# Swapping side chains in a minibinder against a DUF7674 protein

The target is a DUF7674 domain-containing protein from Gammaproteobacteria.

Target sequence: MIDKEDAIKRLVKAYPYYLDELQRSMSSFLGGEGEILWFMMISSALSTAVTNSFTSNNYEFSDALFLEIENLIENGSQEVSDIVCTGFLESMQNQTKLPSRYWAPLLGKRATDFCKAMDDFHGVKTEGLVCYKA

Starting binder: DDDDDDDDEREELEELLRRLRRGFRIFKREMRERKRLMRRRIDDNDDDDDDDLQEALEAMEEEYDQVAERYSRLIQKVLKKIRELE

Modelled complex:
């Protein structure tokens, strides 16, 4: 089971632009006792890194990233899986201005299922989601 | 058929609801701690960088308000749909 620290290390390895964003914004994701705020680091910094890269037409490492996203949803602790879904995927759906057709086709089945379920309640459809076999 | 589809849909929605509630709880806790650190930095700092820190804090508060409102609406909508299937 992949815990929060391992999740960050895996995401940094899969997507170097995430490391760049973490270094730029690390002080923004510390709590009152100097502790690391894992939800914010996984959701906000990662979605920012993806959005900035894709907006610049840079898709390097994106396959590795979304493969790791799928792995974290499946094999992460409940907290890790929740943060990836309700933090990162939700941010990509609702906080970025990047059209979803640029990232949605890269999602694995579990990530796709989450985004489809959310679409029923957001009022905005996530365009570009892949149809996976049941 | 209709009853089987409703049972599957209800289970999927209940799983979604649990995930949203857990994620939102973590988000709320972390944003409170993030704001506490920023306020301490502002209180402890006498130099001109206070203006930049104040702007960062205001951006955090706006982000929190937007995300919290969206989460609250999502949770209520999912709950409403689950109740409609009961």
């Amino acid at each position: 089971m992949i815990d929060k620290e391992d999740a960050i290390k895996r995401l940094v390895k899969a997507y170097p632009y995430y490391l760049d964003e973490l270094q730029r914004s690390m002080s923004s994701f510390l709590g009152g006792e100097g502790e690391i705020l894992w939800f914010m680091m996984i959701s906000s910094a990662l979605s920012t890194a993806v959005t900035n890269s894709f907006t610049s037409n840079n898709y390097e490492f994106s396959d590795a990233l979304f493969l790791e996203i799928e792995n974290l949803i499946e094999n992460g602790s409940q907290e890790v899986s929740d943060i990836v879904c309700t933090g990162f995927l939700e941010s990509m759906q609702n906080q970025t201005k990047l059209p979803s057709r640029y990232w949605a086709p890269l999602l694995g089945k579990r990530a796709t299922d989450f985004c489809k379920a959310m679409d029923d309640f957001h009022g905005v459809k996530t365009e570009g989601l892949v149809c996976y076999k049941a | 058929d209709d009853d089987d589809d409703d049972d599957d849909e209800r289970e999927e929605l209940e799983e979604l609801l649990r995930r949203l509630r857990r994620g939102f709880r973590i988000f709320k806790r972390e944003m409170r701690e993030r704001k506490r650190l920023m306020r301490r930095r502002i209180d402890d700092n006498d130099d001109d960088d206070d203006d930049d820190l104040q702007e960062a804090l205001e951006a955090m508060e706006e982000e929190y308000d937007q995300v919290a409102e969206r989460y609250s609406r999502l949770i209520q909508k999912v709950l409403k749909k689950i109740r409609e299937l009961e």

All structures and binding changes here are computed predictions, not measurements.

## Trial 1: Asp8→Glu + Val78→Leu

Binder Asp8 has no steady partner, while Val78 rests on target Phe121. Is this variant worth synthesizing for tighter binding?

Prediction: No, it probably binds worse, so the starting binder remains the working design. Glu8 finds no partner either. Leu78 still meets Phe121, but binder Leu16 loses that ring, perhaps because the larger leucine disturbs the fit.

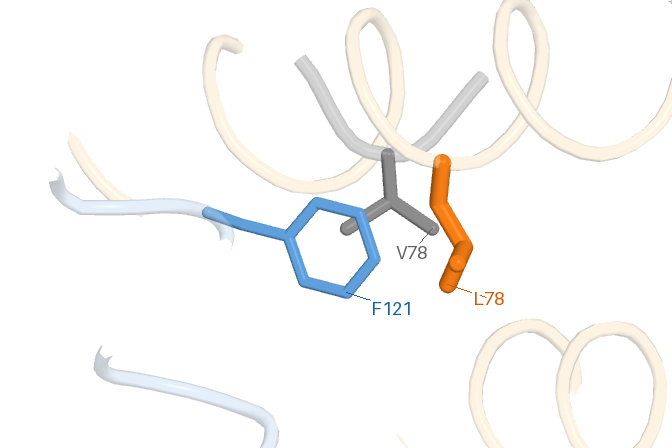
Val78→Leu beside target Phe121, with the old side chain gray, the new one orange and the target blue. Here and below, any dashes link polar atoms that lie close in one sampled model; a bond that most other predictions lack is treated as absent in the text.

## Trial 2: Phe27→Leu + Glu30→Met

Binder Phe27 lies against target Phe39 and Met40. Glu30 touches target Leu37 and hydrogen-bonds to the backbone of Trp38, Phe39 and Met40. Does the binder hold on any differently after these swaps?

Prediction: Yes, it is expected to lose much of its hold. No reliable complex emerges. Methionine cannot replace a carboxylate's hydrogen bonds, a plausible cause, though losing the aromatic ring may also matter.

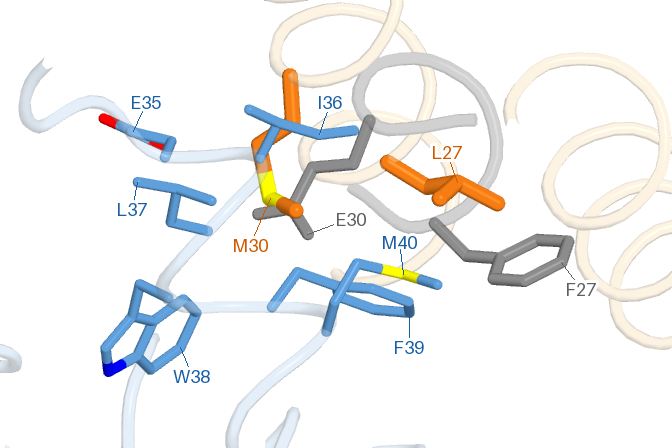
Phe27→Leu + Glu30→Met near target Leu37, Trp38, Phe39 and Met40.

## Trial 3: Glu30→Phe + Leu37→Gln

Binder Glu30 bonds to the target backbone, and the binder's Leu37 touches target loop residues Leu30 and Gly31. Does replacing them damage binding?

Prediction: It does; modelled binding suffers badly. The binder's placement becomes uncertain. Phenylalanine probably leaves the backbone NH groups unpartnered, and polar glutamine may suit the loop less well.

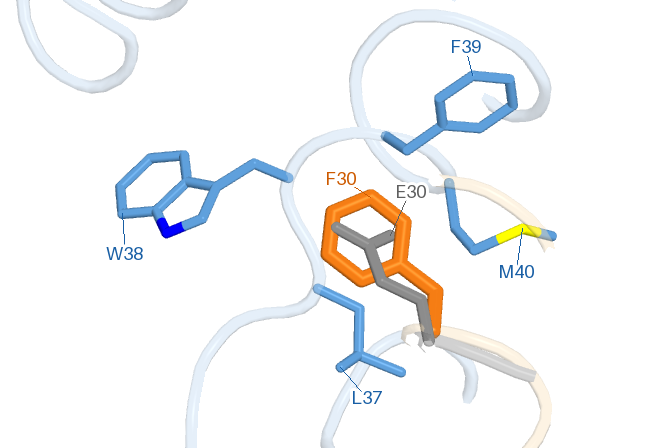
Glu30→Phe, overlaid on the working design's pose, with target Leu37 through Met40.

## Trial 4: Arg70→Lys + Lys81→Asp

On the binder's second helix, Arg70 forms a salt bridge with target Glu90 and touches Asn94, while Lys81 leans on target Phe121. How does this variant compare with the working design?

Prediction: It probably underperforms by a wide margin. Its contacts cannot be read with confidence. Lysine keeps arginine's charge but may lack its reach, and aspartate offers little hydrocarbon to cover Phe121.

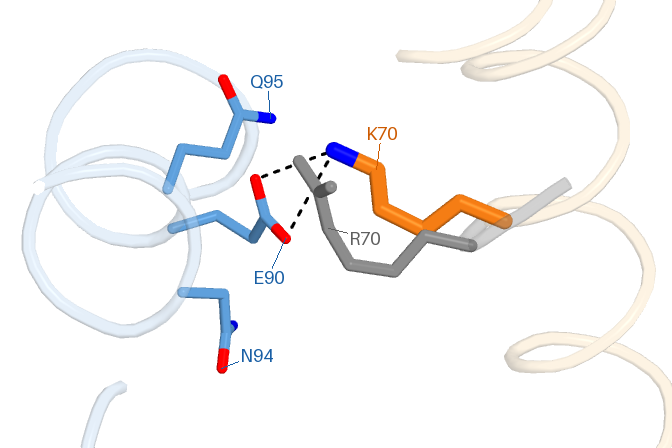
Arg70→Lys with target Glu90, Asn94 and Gln95.

## Trial 5: Arg22→His + Glu30→Tyr

Binder Arg22 hydrogen-bonds to target Gln78 and pairs with Asp82, while Glu30 holds the backbone around target Phe39. Does binding go down after these swaps?

Prediction: Yes, predicted binding falls steeply. No convincing arrangement appears. Shorter, mostly neutral histidine likely gives up the salt bridge, and tyrosine is a bulky substitute for a carboxylate.

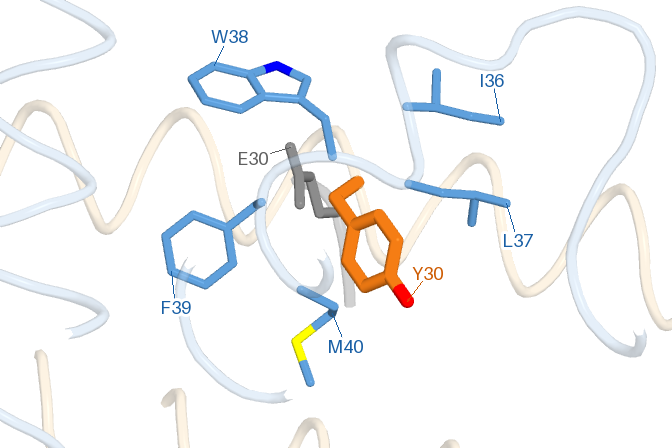
Glu30→Tyr with target Ile36 through Met40.

## Trial 6: Arg19→Leu + Ile26→Asn

Binder Arg19 pairs with target Asp82, hydrogen-bonds to Ser81 and touches Cys85, Thr86 and Phe114. Ile26 sits on target Phe39. Is the variant a tighter or a looser binder?

Prediction: Much looser, as modelled. Leu19 keeps only Thr86 and Phe114, while Asn26 still meets Phe39. Binder Arg22 also loses its hydrogen bond to Gln78. Removing polar anchors and putting an amide against an aromatic ring could both contribute.

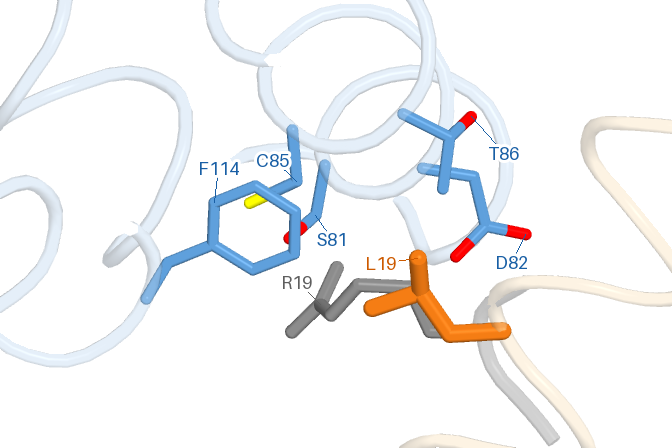
Arg19→Leu with target Ser81, Asp82, Cys85, Thr86 and Phe114.

## Trial 7: Arg36→Tyr + Arg70→Glu

Binder Arg36 only grazes target Gly32, whereas Arg70 pairs with target Glu90. Is this variant worth making for a tighter grip?

Prediction: No, it probably binds far worse. The binder finds no dependable position. Repulsion between Glu70 and target Glu90 is a likely reason, although the tyrosine's effect cannot be separated.

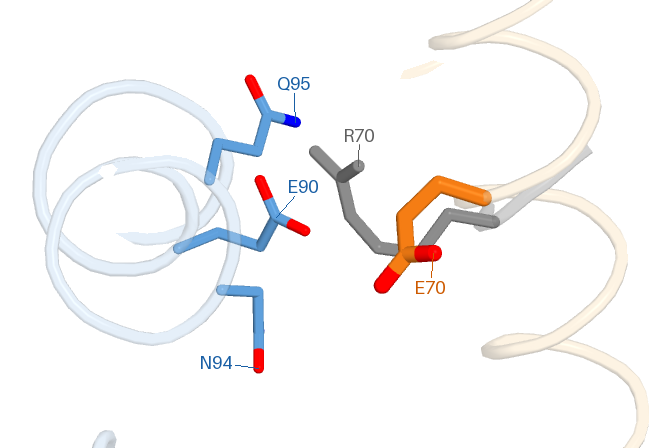
Arg70→Glu with target Glu90, Asn94 and Gln95.

## Trial 8: Glu30→Met + Val67→Ser

Binder Glu30 grips the backbone of target Trp38 through Met40, and Val67 just brushes target Gln95. Do these swaps change the binder's hold?

Prediction: Yes, the computed hold weakens greatly. The bound geometry is unclear. Met30 now fares poorly alongside different companion swaps, which casts suspicion on the missing carboxylate.

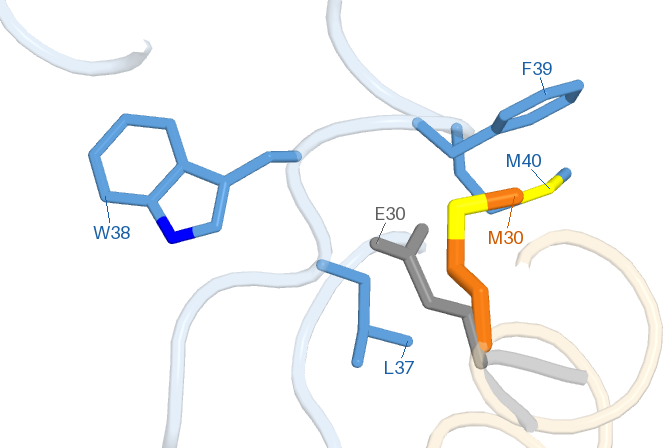
Glu30→Met, overlaid on the working design's pose, with target Leu37 through Met40.

## Trial 9: Glu63→His + Lys81→Phe

Binder Glu63 scarcely reaches target Met40 and Gln95, while Lys81 lies against target Phe121. Do these swaps harm binding?

Prediction: They do; predicted binding suffers severely. Phenylalanine could in principle stack against Phe121, but there is no trustworthy complex, and the contacts leave this loss unexplained.

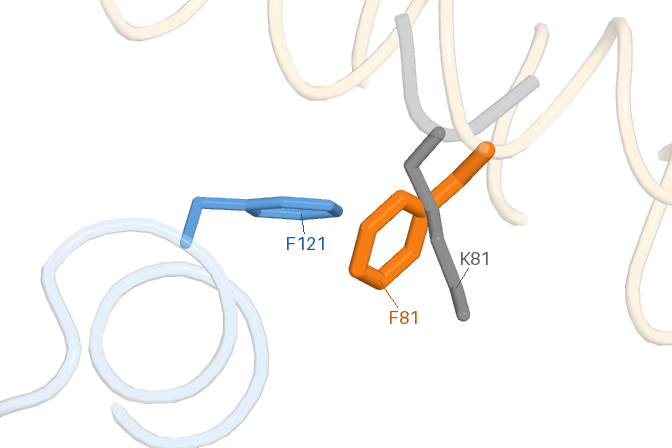
Lys81→Phe beside target Phe121.

## Trial 10: Glu33→Lys + Arg34→Val

Binder Glu33 shares a backbone hydrogen bond with target Gly32 and sits near the like-charged Glu35. Arg34 bonds to the backbone of target Ser28 and touches target Leu37 and Met40. How does the variant measure up?

Prediction: It probably falls far short of the working design. Lys33 gains a salt bridge with Glu35, but Val34 keeps only target Leu37, and binder Arg40 loses its bond to Gly32. These losses may outweigh the better charge match.

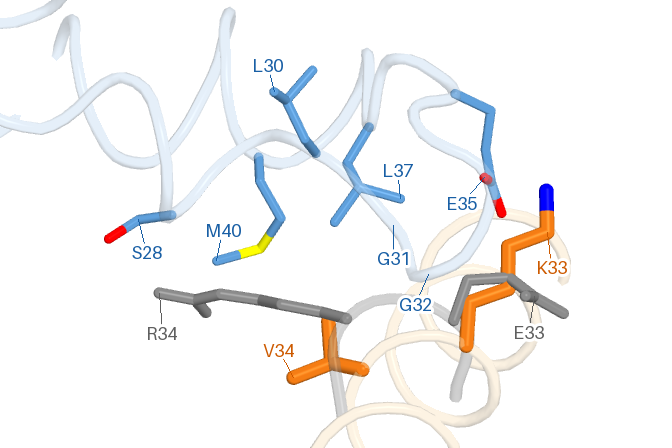
Glu33→Lys + Arg34→Val with target Ser28, Gly32, Glu35, Leu37 and Met40.

## Trial 11: Leu16→Phe + Glu33→Lys

On the binder's first helix, Leu16 touches target Phe114 and Phe121, and Glu33 lies near target Gly32 and Glu35. Does binding drop with these swaps?

Prediction: No, predicted binding rises instead, and this variant becomes the working design. Phe16 keeps leucine's partners and adds target Ala117 and Met118, though binder Leu20 loses Met118. Lys33 pairs with Glu35 and touches target Leu37, this time with binder Arg34 intact. Fuller hydrophobic packing and the opposite charge may both help.

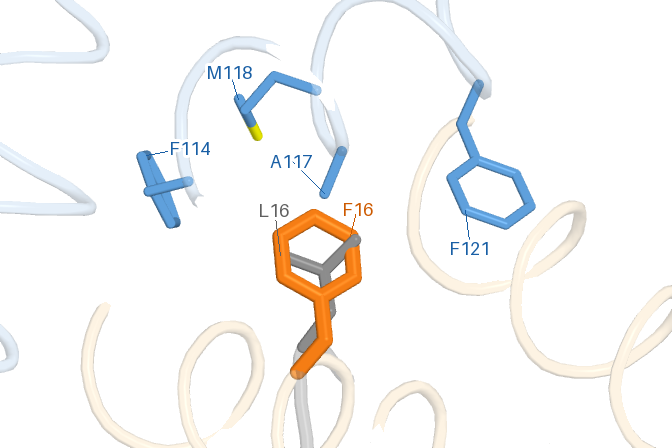
Leu16→Phe with target Phe114, Ala117, Met118 and Phe121.

## Trial 12: Ile26→Met + Glu30→Asp

Binder Ile26 touches target Phe39, and Glu30 bonds to the backbone of target Trp38, Phe39 and Met40. Is this variant tighter or looser than the working design?

Prediction: Tighter, as computed, so both swaps are carried forward. Met26 keeps Phe39 and extends to target Glu79 and Ile83. Asp30 lets go of Trp38 but retains the backbone bonds to Phe39 and Met40. The shorter acid seems to preserve the anchor while methionine covers more surface, though neither swap is tested alone.

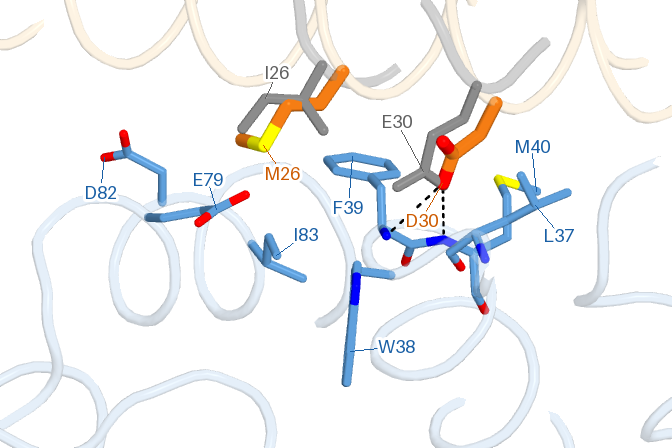
Ile26→Met + Glu30→Asp with target Leu37 through Met40, Glu79 and Ile83.

## Trial 13: Leu37→Tyr + Arg40→Gln

Binder Leu37 now rests on target Gly31 and Gly32, and Arg40 only skims Gly32. Does the variant hold on any differently?

Prediction: Not really; the expected hold is about the same, and the working design stays. Tyr37 and Gln40 keep their predecessors' contacts, suggesting a tolerant edge. Elsewhere, binder Lys33 loses its salt bridge, and target Met40 trades contact with binder Arg34 for Met31.

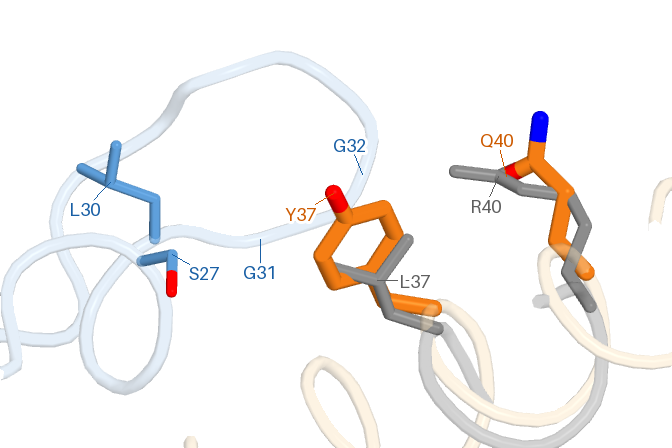
Leu37→Tyr + Arg40→Gln with target Ser27, Leu30, Gly31 and Gly32.

## Trial 14: Arg19→Asn + Asp30→Val

Binder Arg19 engages target Ser81 and Asp82, while Asp30 bonds to the backbone of target Phe39 and Met40. Do these swaps hurt binding?

Prediction: They do; computed binding deteriorates sharply. The binder cannot be placed reliably. Asparagine lacks arginine's charge and length, and valine's side chain cannot hydrogen-bond, so both anchors are probably lost.

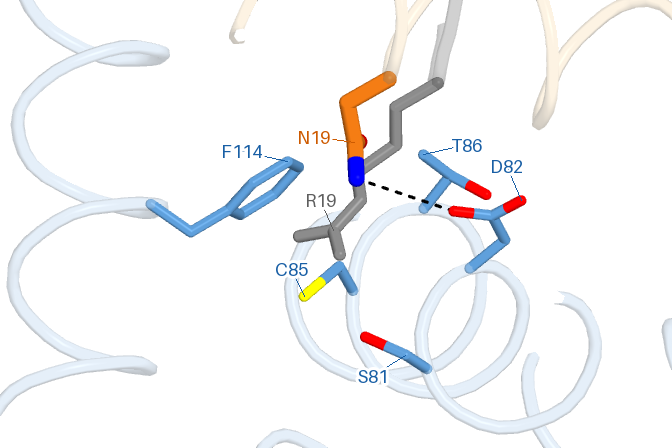
Arg19→Asn with target Ser81, Asp82, Cys85, Thr86 and Phe114.

## Trial 15: Asp30→Phe + Leu74→Asn

Binder Asp30 holds the target backbone, and Leu74 nestles against target Met118, Phe121 and His122. How does this variant fare against the working design?

Prediction: It probably does much worse. No credible complex results. The swaps put a nonpolar ring at a polar site and an amide on a largely hydrophobic patch, and either mismatch could be responsible.

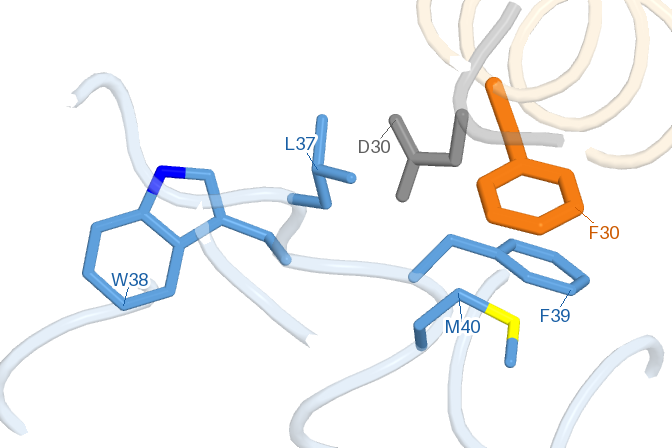
Asp30→Phe with target Leu37 through Met40.

## Trial 16: Met26→Asn + Arg70→Tyr

Binder Met26 spans target Phe39, Glu79 and Ile83. Arg70 pairs with target Glu90 and touches Asn94 and His122. Does binding go down when they are replaced?

Prediction: Yes, modelled binding drops a long way. Asn26 keeps only Phe39. Tyr70 hydrogen-bonds to Glu90, Asn94 and His122 but forms no salt bridge, while binder Lys33 loses its own and Tyr71 loses its bond to target Thr86. The new hydrogen bonds apparently cannot repay the lost packing and charge pairing.

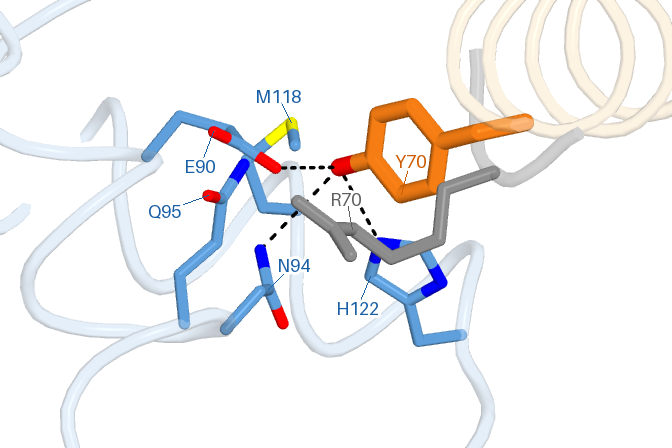
Arg70→Tyr with target Glu90, Asn94 and His122.

## What this target wants

The best design carries Leu16→Phe + Ile26→Met + Glu30→Asp + Glu33→Lys and is predicted to bind far better than the starting binder.

Final binder: DDDDDDDDEREELEEFLRRLRRGFRMFKRDMRKRKRLMRRRIDDNDDDDDDDLQEALEAMEEEYDQVAERYSRLIQKVLKKIRELE

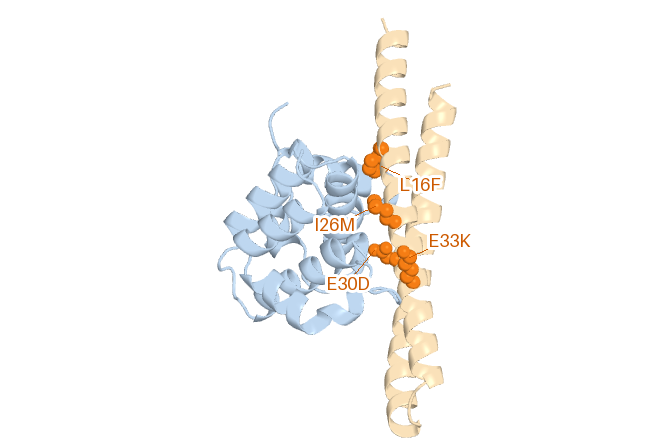
The final complex, with the target pale blue, the binder pale orange and the swapped side chains as orange spheres.

Because the swaps come in pairs, each position's role is an inference. The predictions most consistently favor an acid at binder position 30, where Asp or Glu can accept backbone hydrogen bonds at the start of a target helix. They also favor arginines at 19 and 22 facing target Asp82, at 70 facing Glu90 and at 34 reaching Ser28, with lysine at 33 opposite Glu35.

For packing, they favor binder Phe16, Leu74 and Val78 around target Phe121, with Lys81 alongside, and Met26 and Phe27 against target Phe39. Binder positions 37 and 40 appear more forgiving. The predictions argue against hydrophobic or aromatic residues at 30, asparagine at 26 or 74, and giving up the anchoring arginines, even when the replacement makes new hydrogen bonds.